# Substitutions in an antibody Fv against a YdhG-like protein

The starting design is an antibody Fv, modelled against a YdhG-like domain-containing protein from Weeksellaceae, with its loops gathered around the target's N-terminal helices.

Target: MMKTFEDYFSQFDEELIDKLETIRSEIKKEIPEATECIKYLMPTFVYETKNLIHFAAFTNHIGLYPGPEAVAFLERELSNYKTSKGAIQIPLEDDIHLDLIKKIVQHAKERILKTTKTTNK

Starting design: VH: QVQLVQSGAEVKKPGASVKVSCKASGYTFTDHSMNWVRQAPRQGLEWMGMIFIRRNTDRYAQKFKDRVTMTRDTSTSTVYMELSSLRSEDTAVYYCARNASHNRINFPAYWGQGTLVTVSS VL: DIVMTQTPLSLSVTPGQPASISCRSSESLLFFIGYNKLYWYLHKPGQPPQLLIYLASNRASGVPDRFSGSGSGTDFTLKISRVEAEDVGVYYCMQRFTPPWTFGGGTKVEIK

Here is the predicted structure of the unmutated complex.
Amino acid sequence: MMKTFEDYFSQFDEELIDKLETIRSEIKKEIPEATECIKYLMPTFVYETKNLIHFAAFTNHIGLYPGPEAVAFLERELSNYKTSKGAIQIPLEDDIHLDLIKKIVQHAKERILKTTKTTNK
Amino acid sequence: QVQLVQSGAEVKKPGASVKVSCKASGYTFTDHSMNWVRQAPRQGLEWMGMIFIRRNTDRYAQKFKDRVTMTRDTSTSTVYMELSSLRSEDTAVYYCARNASHNRINFPAYWGQGTLVTVSS
Amino acid sequence: DIVMTQTPLSLSVTPGQPASISCRSSESLLFFIGYNKLYWYLHKPGQPPQLLIYLASNRASGVPDRFSGSGSGTDFTLKISRVEAEDVGVYYCMQRFTPPWTFGGGTKVEIK
């Protein structure tokens, strides 16, 4: 059973690993409190016991799964990407746009914090 | 033409170390990761680990984790596998095997000629 | 670790006749984008292993079309439509779904 991001990454060529590691590094930078695990056979960051974001490699794209709220909120910023409810497709031919990753995970973090505050009050 | 040329046969005593080399040619050395696989007499094939050349990172099978080191020298296009604390059960033919990729998914595709390592008192 | 079970252990075939080798994995090898991470190798006497089939059903470059792979999930088959003398050797399946990547025990193919 895959347990780590390294286990997941090892199945791909180095060019794809570079892109996946770029995404991983930006998320760690933005949300240093988030922890790494594998859920649904995908790299997953967990923040405050909740899933922050999943990501995975596909034939022609990397999928980001921050949930439907983040996708809806960032509709304008995501206009050049193929999206669905809770999912964003980043074509493998594209560079990884770090500012976009930042916006996605910051929104997901803020959603989790709002939910956590409401539950604890 | 992808070619992987390995160092010659070795005879070692129990407790010693062996370092097998694998010189690559016919492709861009840093674009493809390399596996090491062994076959003991009258046994099947056993994956030992792999090294990602450009990133210079490695992934070892748990069985060998404490005894194996994989390195590379980009100036000579050569990968090395060192196995320490040798035992008689380490007697085997050791192969380097370069990954190829299909839709970013790696798999061993090109194999060296093999290196016989014999461990005997 | 994922266990790969091959049958038969050996196979003696009259030249020109078909051969079929089975490989079963202890876990599904189907990656969620539709690829089965299953590979077939031929280890001929005196030669290094040779990749025959990648991702369950794709022939590697230079492999004759008499070799075909099929199957999905946990059950996979390598077929040789007409066995030739040059096909003698030990056939291995290998999974690359979860480390450590593991091989089947091998199937020795001989000519009658």

Numbering is sequential along each chain. Binder residues are marked heavy or light, and all others belong to the target.

CDR-H2 lies against target E14, I17 and D18, while CDR-H3 follows the stretch from Q11 to L16. The light chain meets M1, M2, much of Y8 to F12, and F58. The structures are predicted, and every verdict on binding is computed from them rather than measured.

## Round 1: heavy S101T

Heavy S101, in CDR-H3, hydrogen-bonds to target D13. Would threonine be expected to raise or lower binding?

Raise it, most likely, and the substitution enters the working design. Threonine only grazes D13, while heavy R55 gains contact with E14 and heavy R59 with E6. Other contacts disappear, so the cause of the gain is unclear.

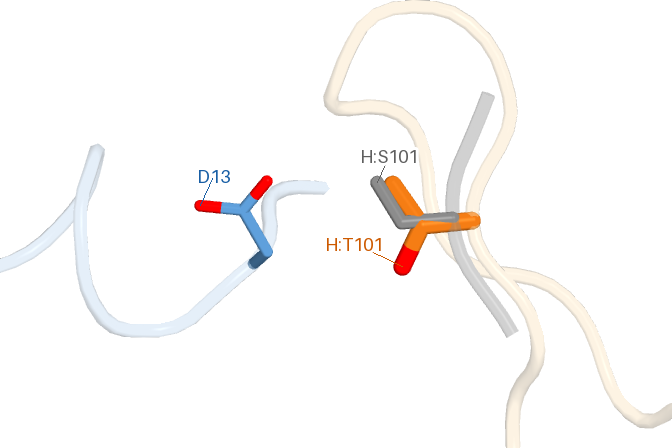
Heavy S101T beside target D13, with the old side chain gray, the new one orange and target residues blue. The close-ups each come from a single predicted structure, whose polar contacts are dashed; the text goes by what most predictions agree on, which may be fewer bonds.

## Round 2: heavy R54G

Heavy R54, in CDR-H2, rests on target E14, hydrogen-bonds to it and forms a salt bridge with D18. Is the glycine variant a weaker or stronger partner?

Weaker, the prediction suggests, so arginine stays. Glycine keeps only the bond from its backbone to E14. This acidic patch probably rewards arginine's charge and reach.

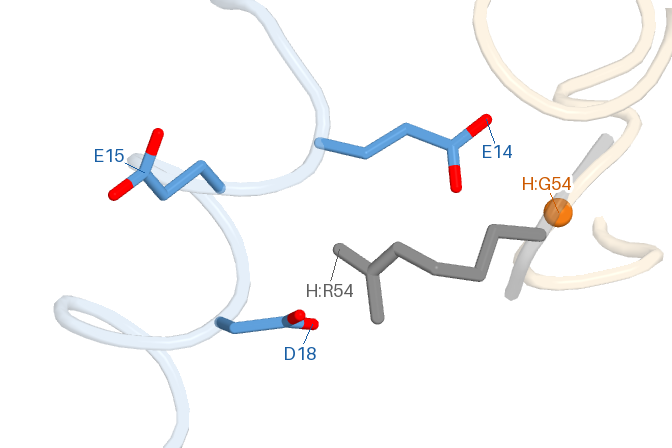
Heavy R54G with target E14, E15 and D18.

## Round 3: light Y35K

Light Y35, in CDR-L1, hydrogen-bonds to target T59. Is lysine harmful or helpful?

Neither, as modelled, and tyrosine is retained. Lysine hardly reaches T59, which suggests that this hydrogen bond contributes little.

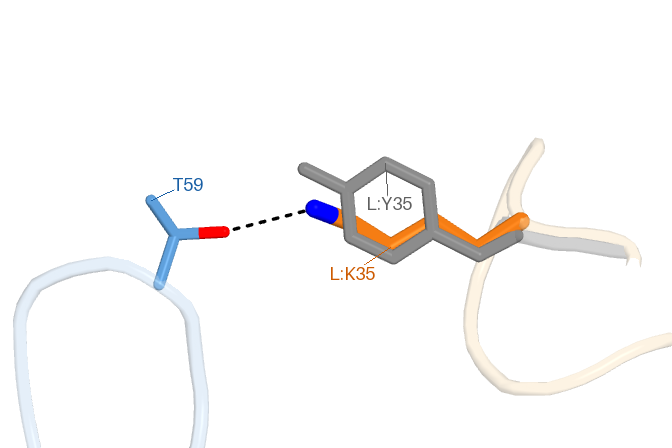
Light Y35K with target T59.

## Round 4: heavy R104G

Heavy R104, in CDR-H3, pairs backbones with target D13, lies against D13 and L16, and forms salt bridges with D13 and E15. Would the Fv bind better or worse with glycine?

Far worse, by prediction, and the working design is unchanged. Only the backbone bond survives at this position. Losing the charge pairing and packing is the likely cost, and glycine may also loosen the loop.

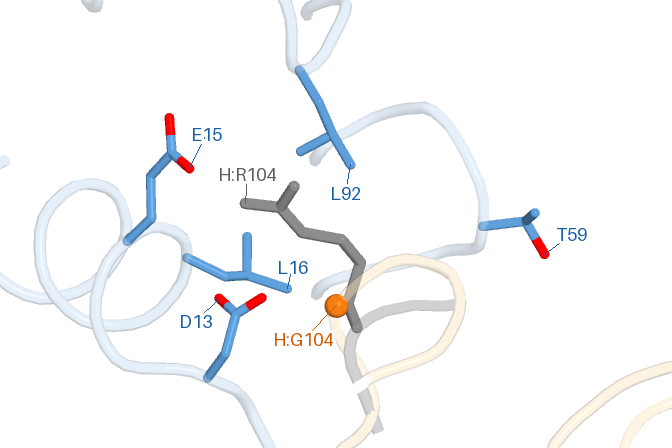
Heavy R104G with target D13, E15, L16, T59 and L92.

## Round 5: heavy N106I

Heavy N106, in CDR-H3, sits against target Q11, pairs backbones with it, and hydrogen-bonds to the backbone of S10 and F12. Is isoleucine expected to enhance or reduce affinity?

It is expected to enhance it, and is carried forward. Isoleucine keeps the backbone pairing and lies across Q11, F12 and D13, while light R96 gains a bond to the S10 backbone. Broader packing seems to outweigh the lost polar bonds.

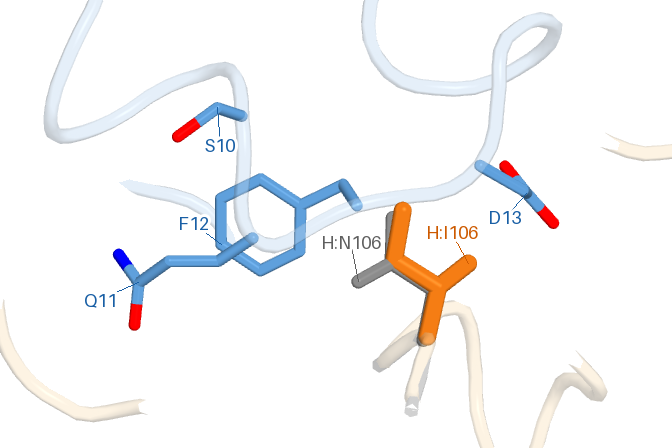
Heavy N106I with target S10, Q11, F12 and D13.

## Round 6: light F31N

Light F31, in CDR-L1, nestles against target Y8, Q11 and F12. True or false: asparagine would favor binding?

False; predicted binding is about the same, and phenylalanine stays. Asparagine merely brushes Q11, so the ring's packing appears dispensable.

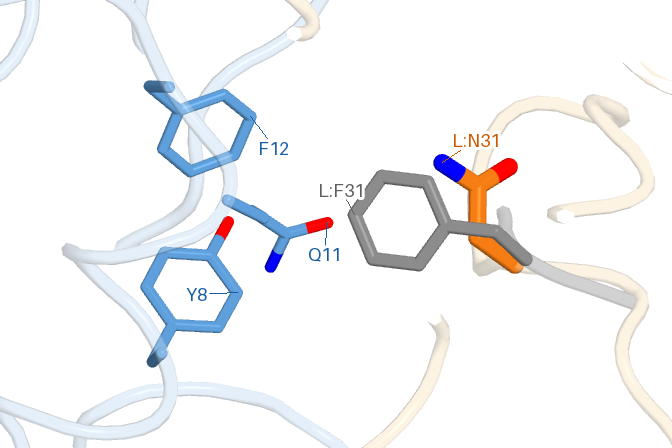
Light F31N with target Y8, Q11 and F12.

## Round 7: heavy F52K

Heavy F52, in CDR-H2, lies against target S10, E14 and I17. Would lysine be expected to raise or lower binding?

Lower it, most likely, and by a lot, so it is set aside. Lysine touches only I17, and nearby heavy R55 loses its hold on E14. Despite the acidic surroundings, this spot seems to need the ring's broad surface more than another positive charge.

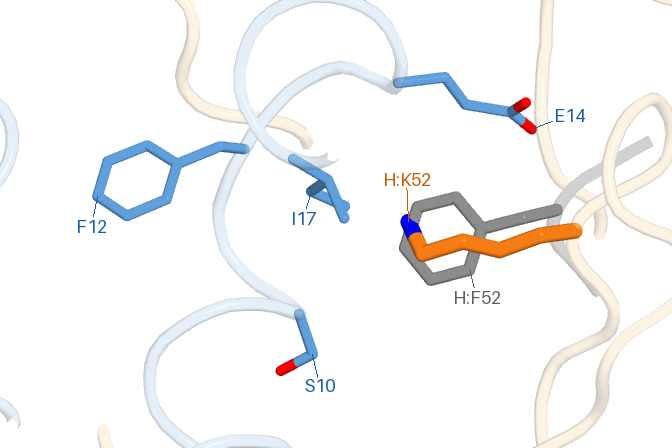
Heavy F52K with target S10, F12, E14 and I17.

## Round 8: light K37R

Light K37, in CDR-L1, hydrogen-bonds to target Q11. Is the arginine variant a weaker or stronger partner?

Stronger, as computed, and it becomes the working design. Arginine also bonds to Q11, while light F31 trades contact with F12 for L41. The longer side chain may offer better bonding geometry, though the contacts alone do not settle this.

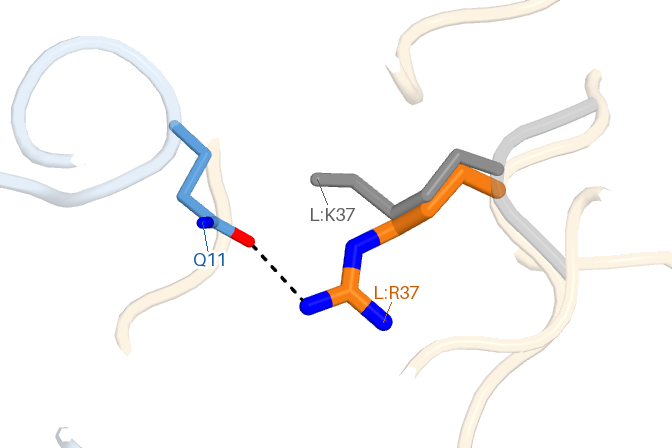
Light K37R with target Q11.

## Round 9: light F32V

Light F32, in CDR-L1, covers a hydrophobic patch of target L41, M42 and F58. Is valine harmful or helpful?

Neither, according to the prediction, and the working design stands. Valine keeps only the L41 contact, so full coverage of the patch seems unnecessary.

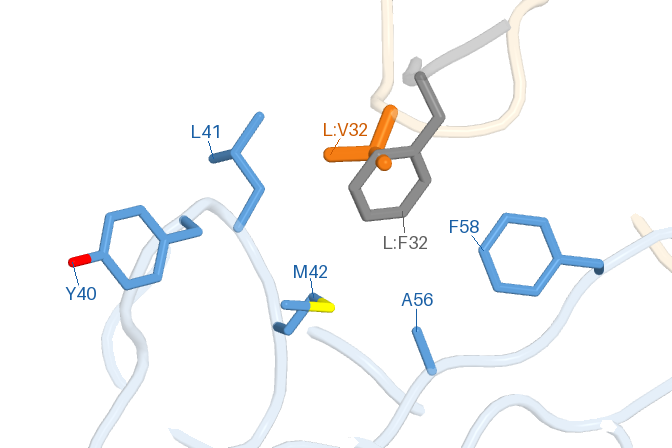
Light F32V with target Y40, L41, M42, A56 and F58.

## Round 10: heavy R104G in the updated design

With heavy I106 and light R37 present, heavy R104 still forms salt bridges with target D13 and E15 and leans on L16. Would the Fv now bind better or worse with glycine?

Worse, the model indicates, so arginine remains. Again only the backbone bond to D13 is left, and the intervening substitutions apparently cannot make up for the side chain.

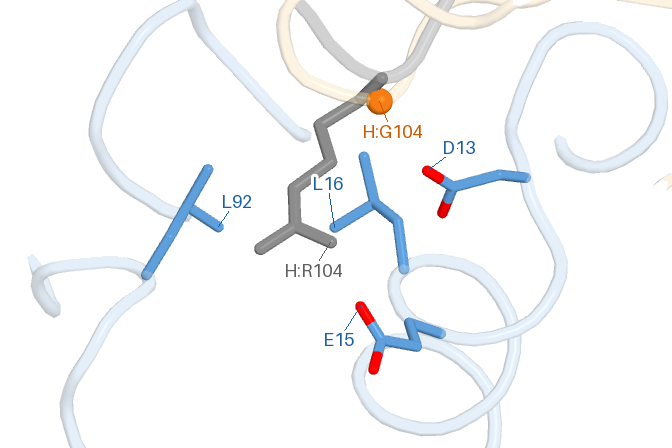
Heavy R104G with target D13, E15, L16 and L92.

## Round 11: heavy F52N and R104D, light R96L and P99L

Heavy F52 touches target S10, E14 and I17, and heavy R104 engages D13, E15 and L16. In CDR-L3, light R96 bonds to the S10 backbone and light P99 rests on D7. Are asparagine, aspartate and two leucines, respectively, expected to enhance or reduce affinity?

They are expected to reduce it sharply, and none is kept. The Fv cannot be placed reliably, so its new contacts are unknown. Aspartate may be repelled by D13 and E15, and losing the ring may hurt, but no single substitution can be blamed.

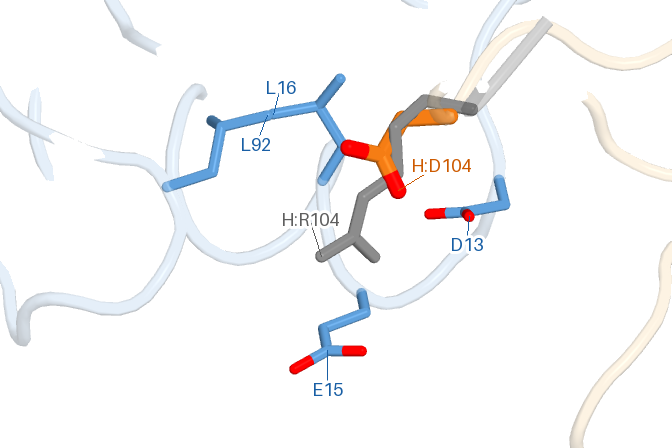
Heavy R104D with target D13, E15, L16 and L92.

## Round 12: heavy N103G

Heavy N103, in CDR-H3, leans on target T59. True or false: glycine would favor binding?

False; computed binding is essentially unaffected, and asparagine stays. Glycine scarcely meets T59, another sign that contact there matters little.

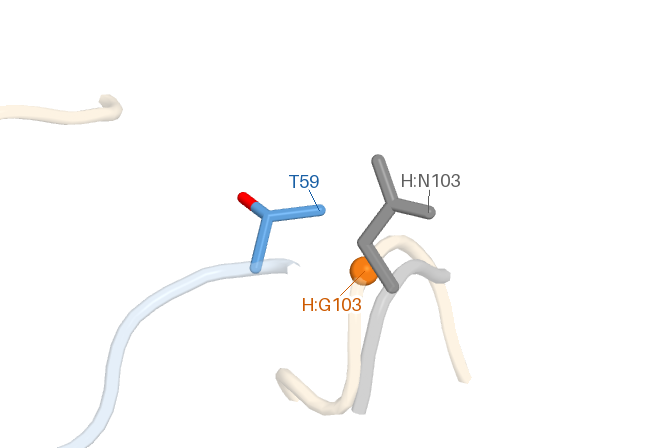
Heavy N103G with target T59.

## Round 13: light P99T

Light P99 sits against target D7. Would threonine be expected to raise or lower binding?

Lower it, most likely, so proline is retained. Threonine hydrogen-bonds to D7 and light T98 to the M1 backbone, but light R96 loses its bond to S10. Proline's rigidity may hold CDR-L3 in a shape worth more than the added bonds.

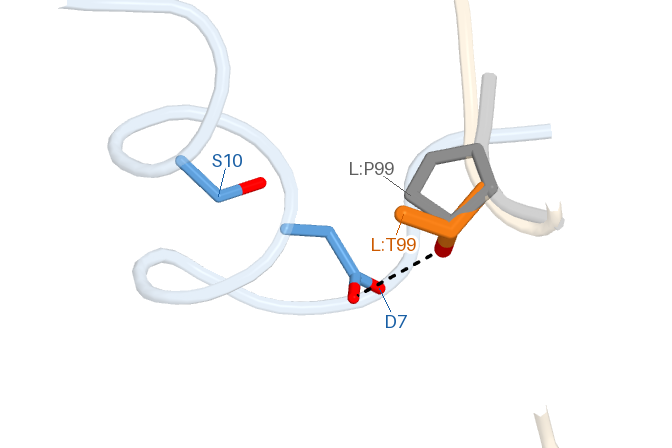
Light P99T with target D7 and S10.

## Round 14: heavy R59S

Heavy R59, in CDR-H2, touches target E6 and forms a salt bridge with D7. Is the serine variant a weaker or stronger partner?

Apparently neither, in the prediction, and arginine stays. Serine makes no lasting contact with the target. The salt bridge may be too exposed to water to contribute much.

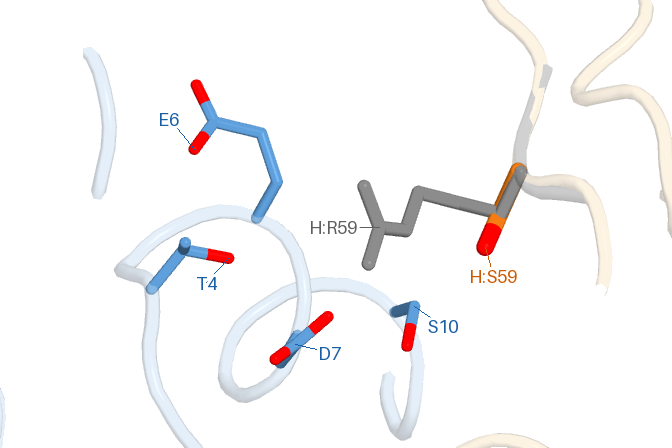
Heavy R59S with target T4, E6, D7 and S10.

## Round 15: light F31Q, F32V, I33D and R96T

Light F31 now touches target M2, Y8 and L41, and light F32 covers L41, M42 and F58. Light I33 has no consistent contact, while light R96 bonds to the S10 backbone. Are glutamine, valine, aspartate and threonine, respectively, harmful or helpful together?

Helpful, as modelled, and all four join the working design. Light Q31 rests on Y8 and hydrogen-bonds to Q11, light V32 reaches L41, M42 and F58, light D33 meets F58, and light T96 skims Q11. Heavy M50 and heavy R59 engage S10 as light W101 lets go.

The smaller side chains may let both chains settle differently. Light F32V alone is neutral in round 9, and the gain can be credited only to the group.

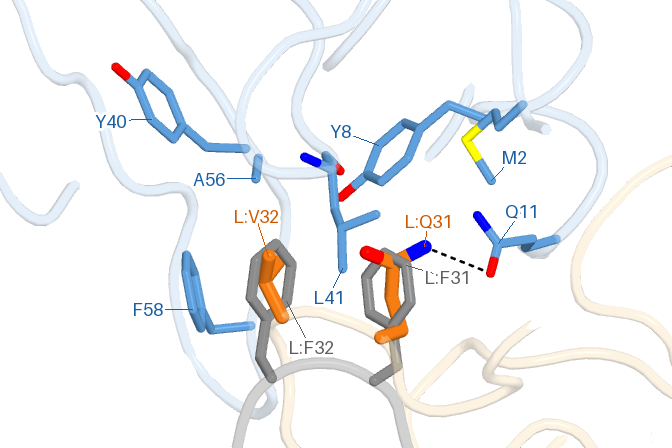
Light F32V and F31Q with target M2, Y8, Q11, L41 and F58.

## Round 16: light Q31M

Light Q31 contacts target Y8 and hydrogen-bonds to Q11. Would the Fv bind better or worse with methionine?

Neither; predicted binding is similar, and glutamine stays. Methionine lies against M2 and Y8 without the Q11 bond, and light F97 gains contact with L41. The position seems to accept both polar and nonpolar side chains.

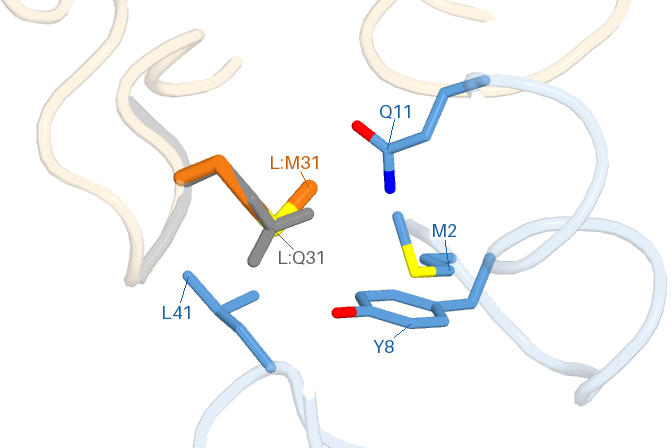
Light Q31M with target M2, Y8, Q11 and L41.

## The resulting design

The best design overall comes from round 15 and carries heavy S101T and N106I with light F31Q, F32V, I33D, K37R and R96T. It is predicted to bind far better than the start, and its interface is modelled with confidence.

Final design: VH: QVQLVQSGAEVKKPGASVKVSCKASGYTFTDHSMNWVRQAPRQGLEWMGMIFIRRNTDRYAQKFKDRVTMTRDTSTSTVYMELSSLRSEDTAVYYCARNATHNRIIFPAYWGQGTLVTVSS VL: DIVMTQTPLSLSVTPGQPASISCRSSESLLQVDGYNRLYWYLHKPGQPPQLLIYLASNRASGVPDRFSGSGSGTDFTLKISRVEAEDVGVYYCMQTFTPPWTFGGGTKVEIK

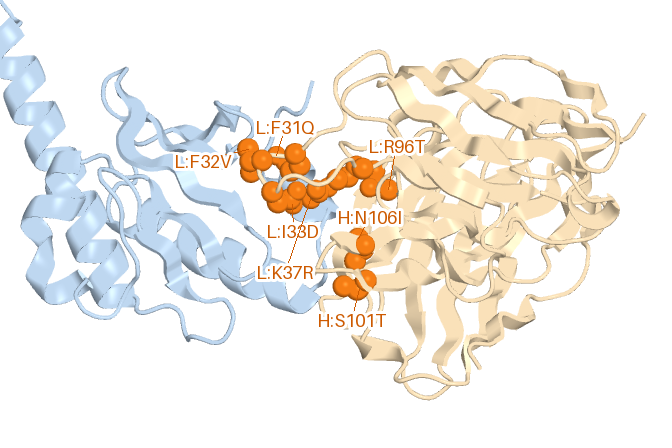
The whole final complex, with the target pale blue, the binder pale orange and side chains that differ from the start as orange spheres.

## What does this target want from a binder?

The predictions favor an interface centered on target Q11 to D18. Its acidic residues suit arginine at heavy 104, facing D13 and E15, and at heavy 54, facing D18. Hydrophobic packing complements those charges, with phenylalanine at heavy 52 against E14 and I17, and isoleucine at heavy 106 across Q11 to D13. Threonine is preferred to serine at heavy 101, arginine to lysine at light 37, and proline to threonine at light 99.

There is more latitude at light 31, 32 and 35 and heavy 59 and 103, where the single substitutions tried leave predicted binding similar. Light Q31, V32, D33 and T96 are favored as a set.

The predictions argue against reducing heavy R54 or R104 to glycine, exchanging the heavy F52 ring for lysine, or giving up light P99 for a hydrogen bond.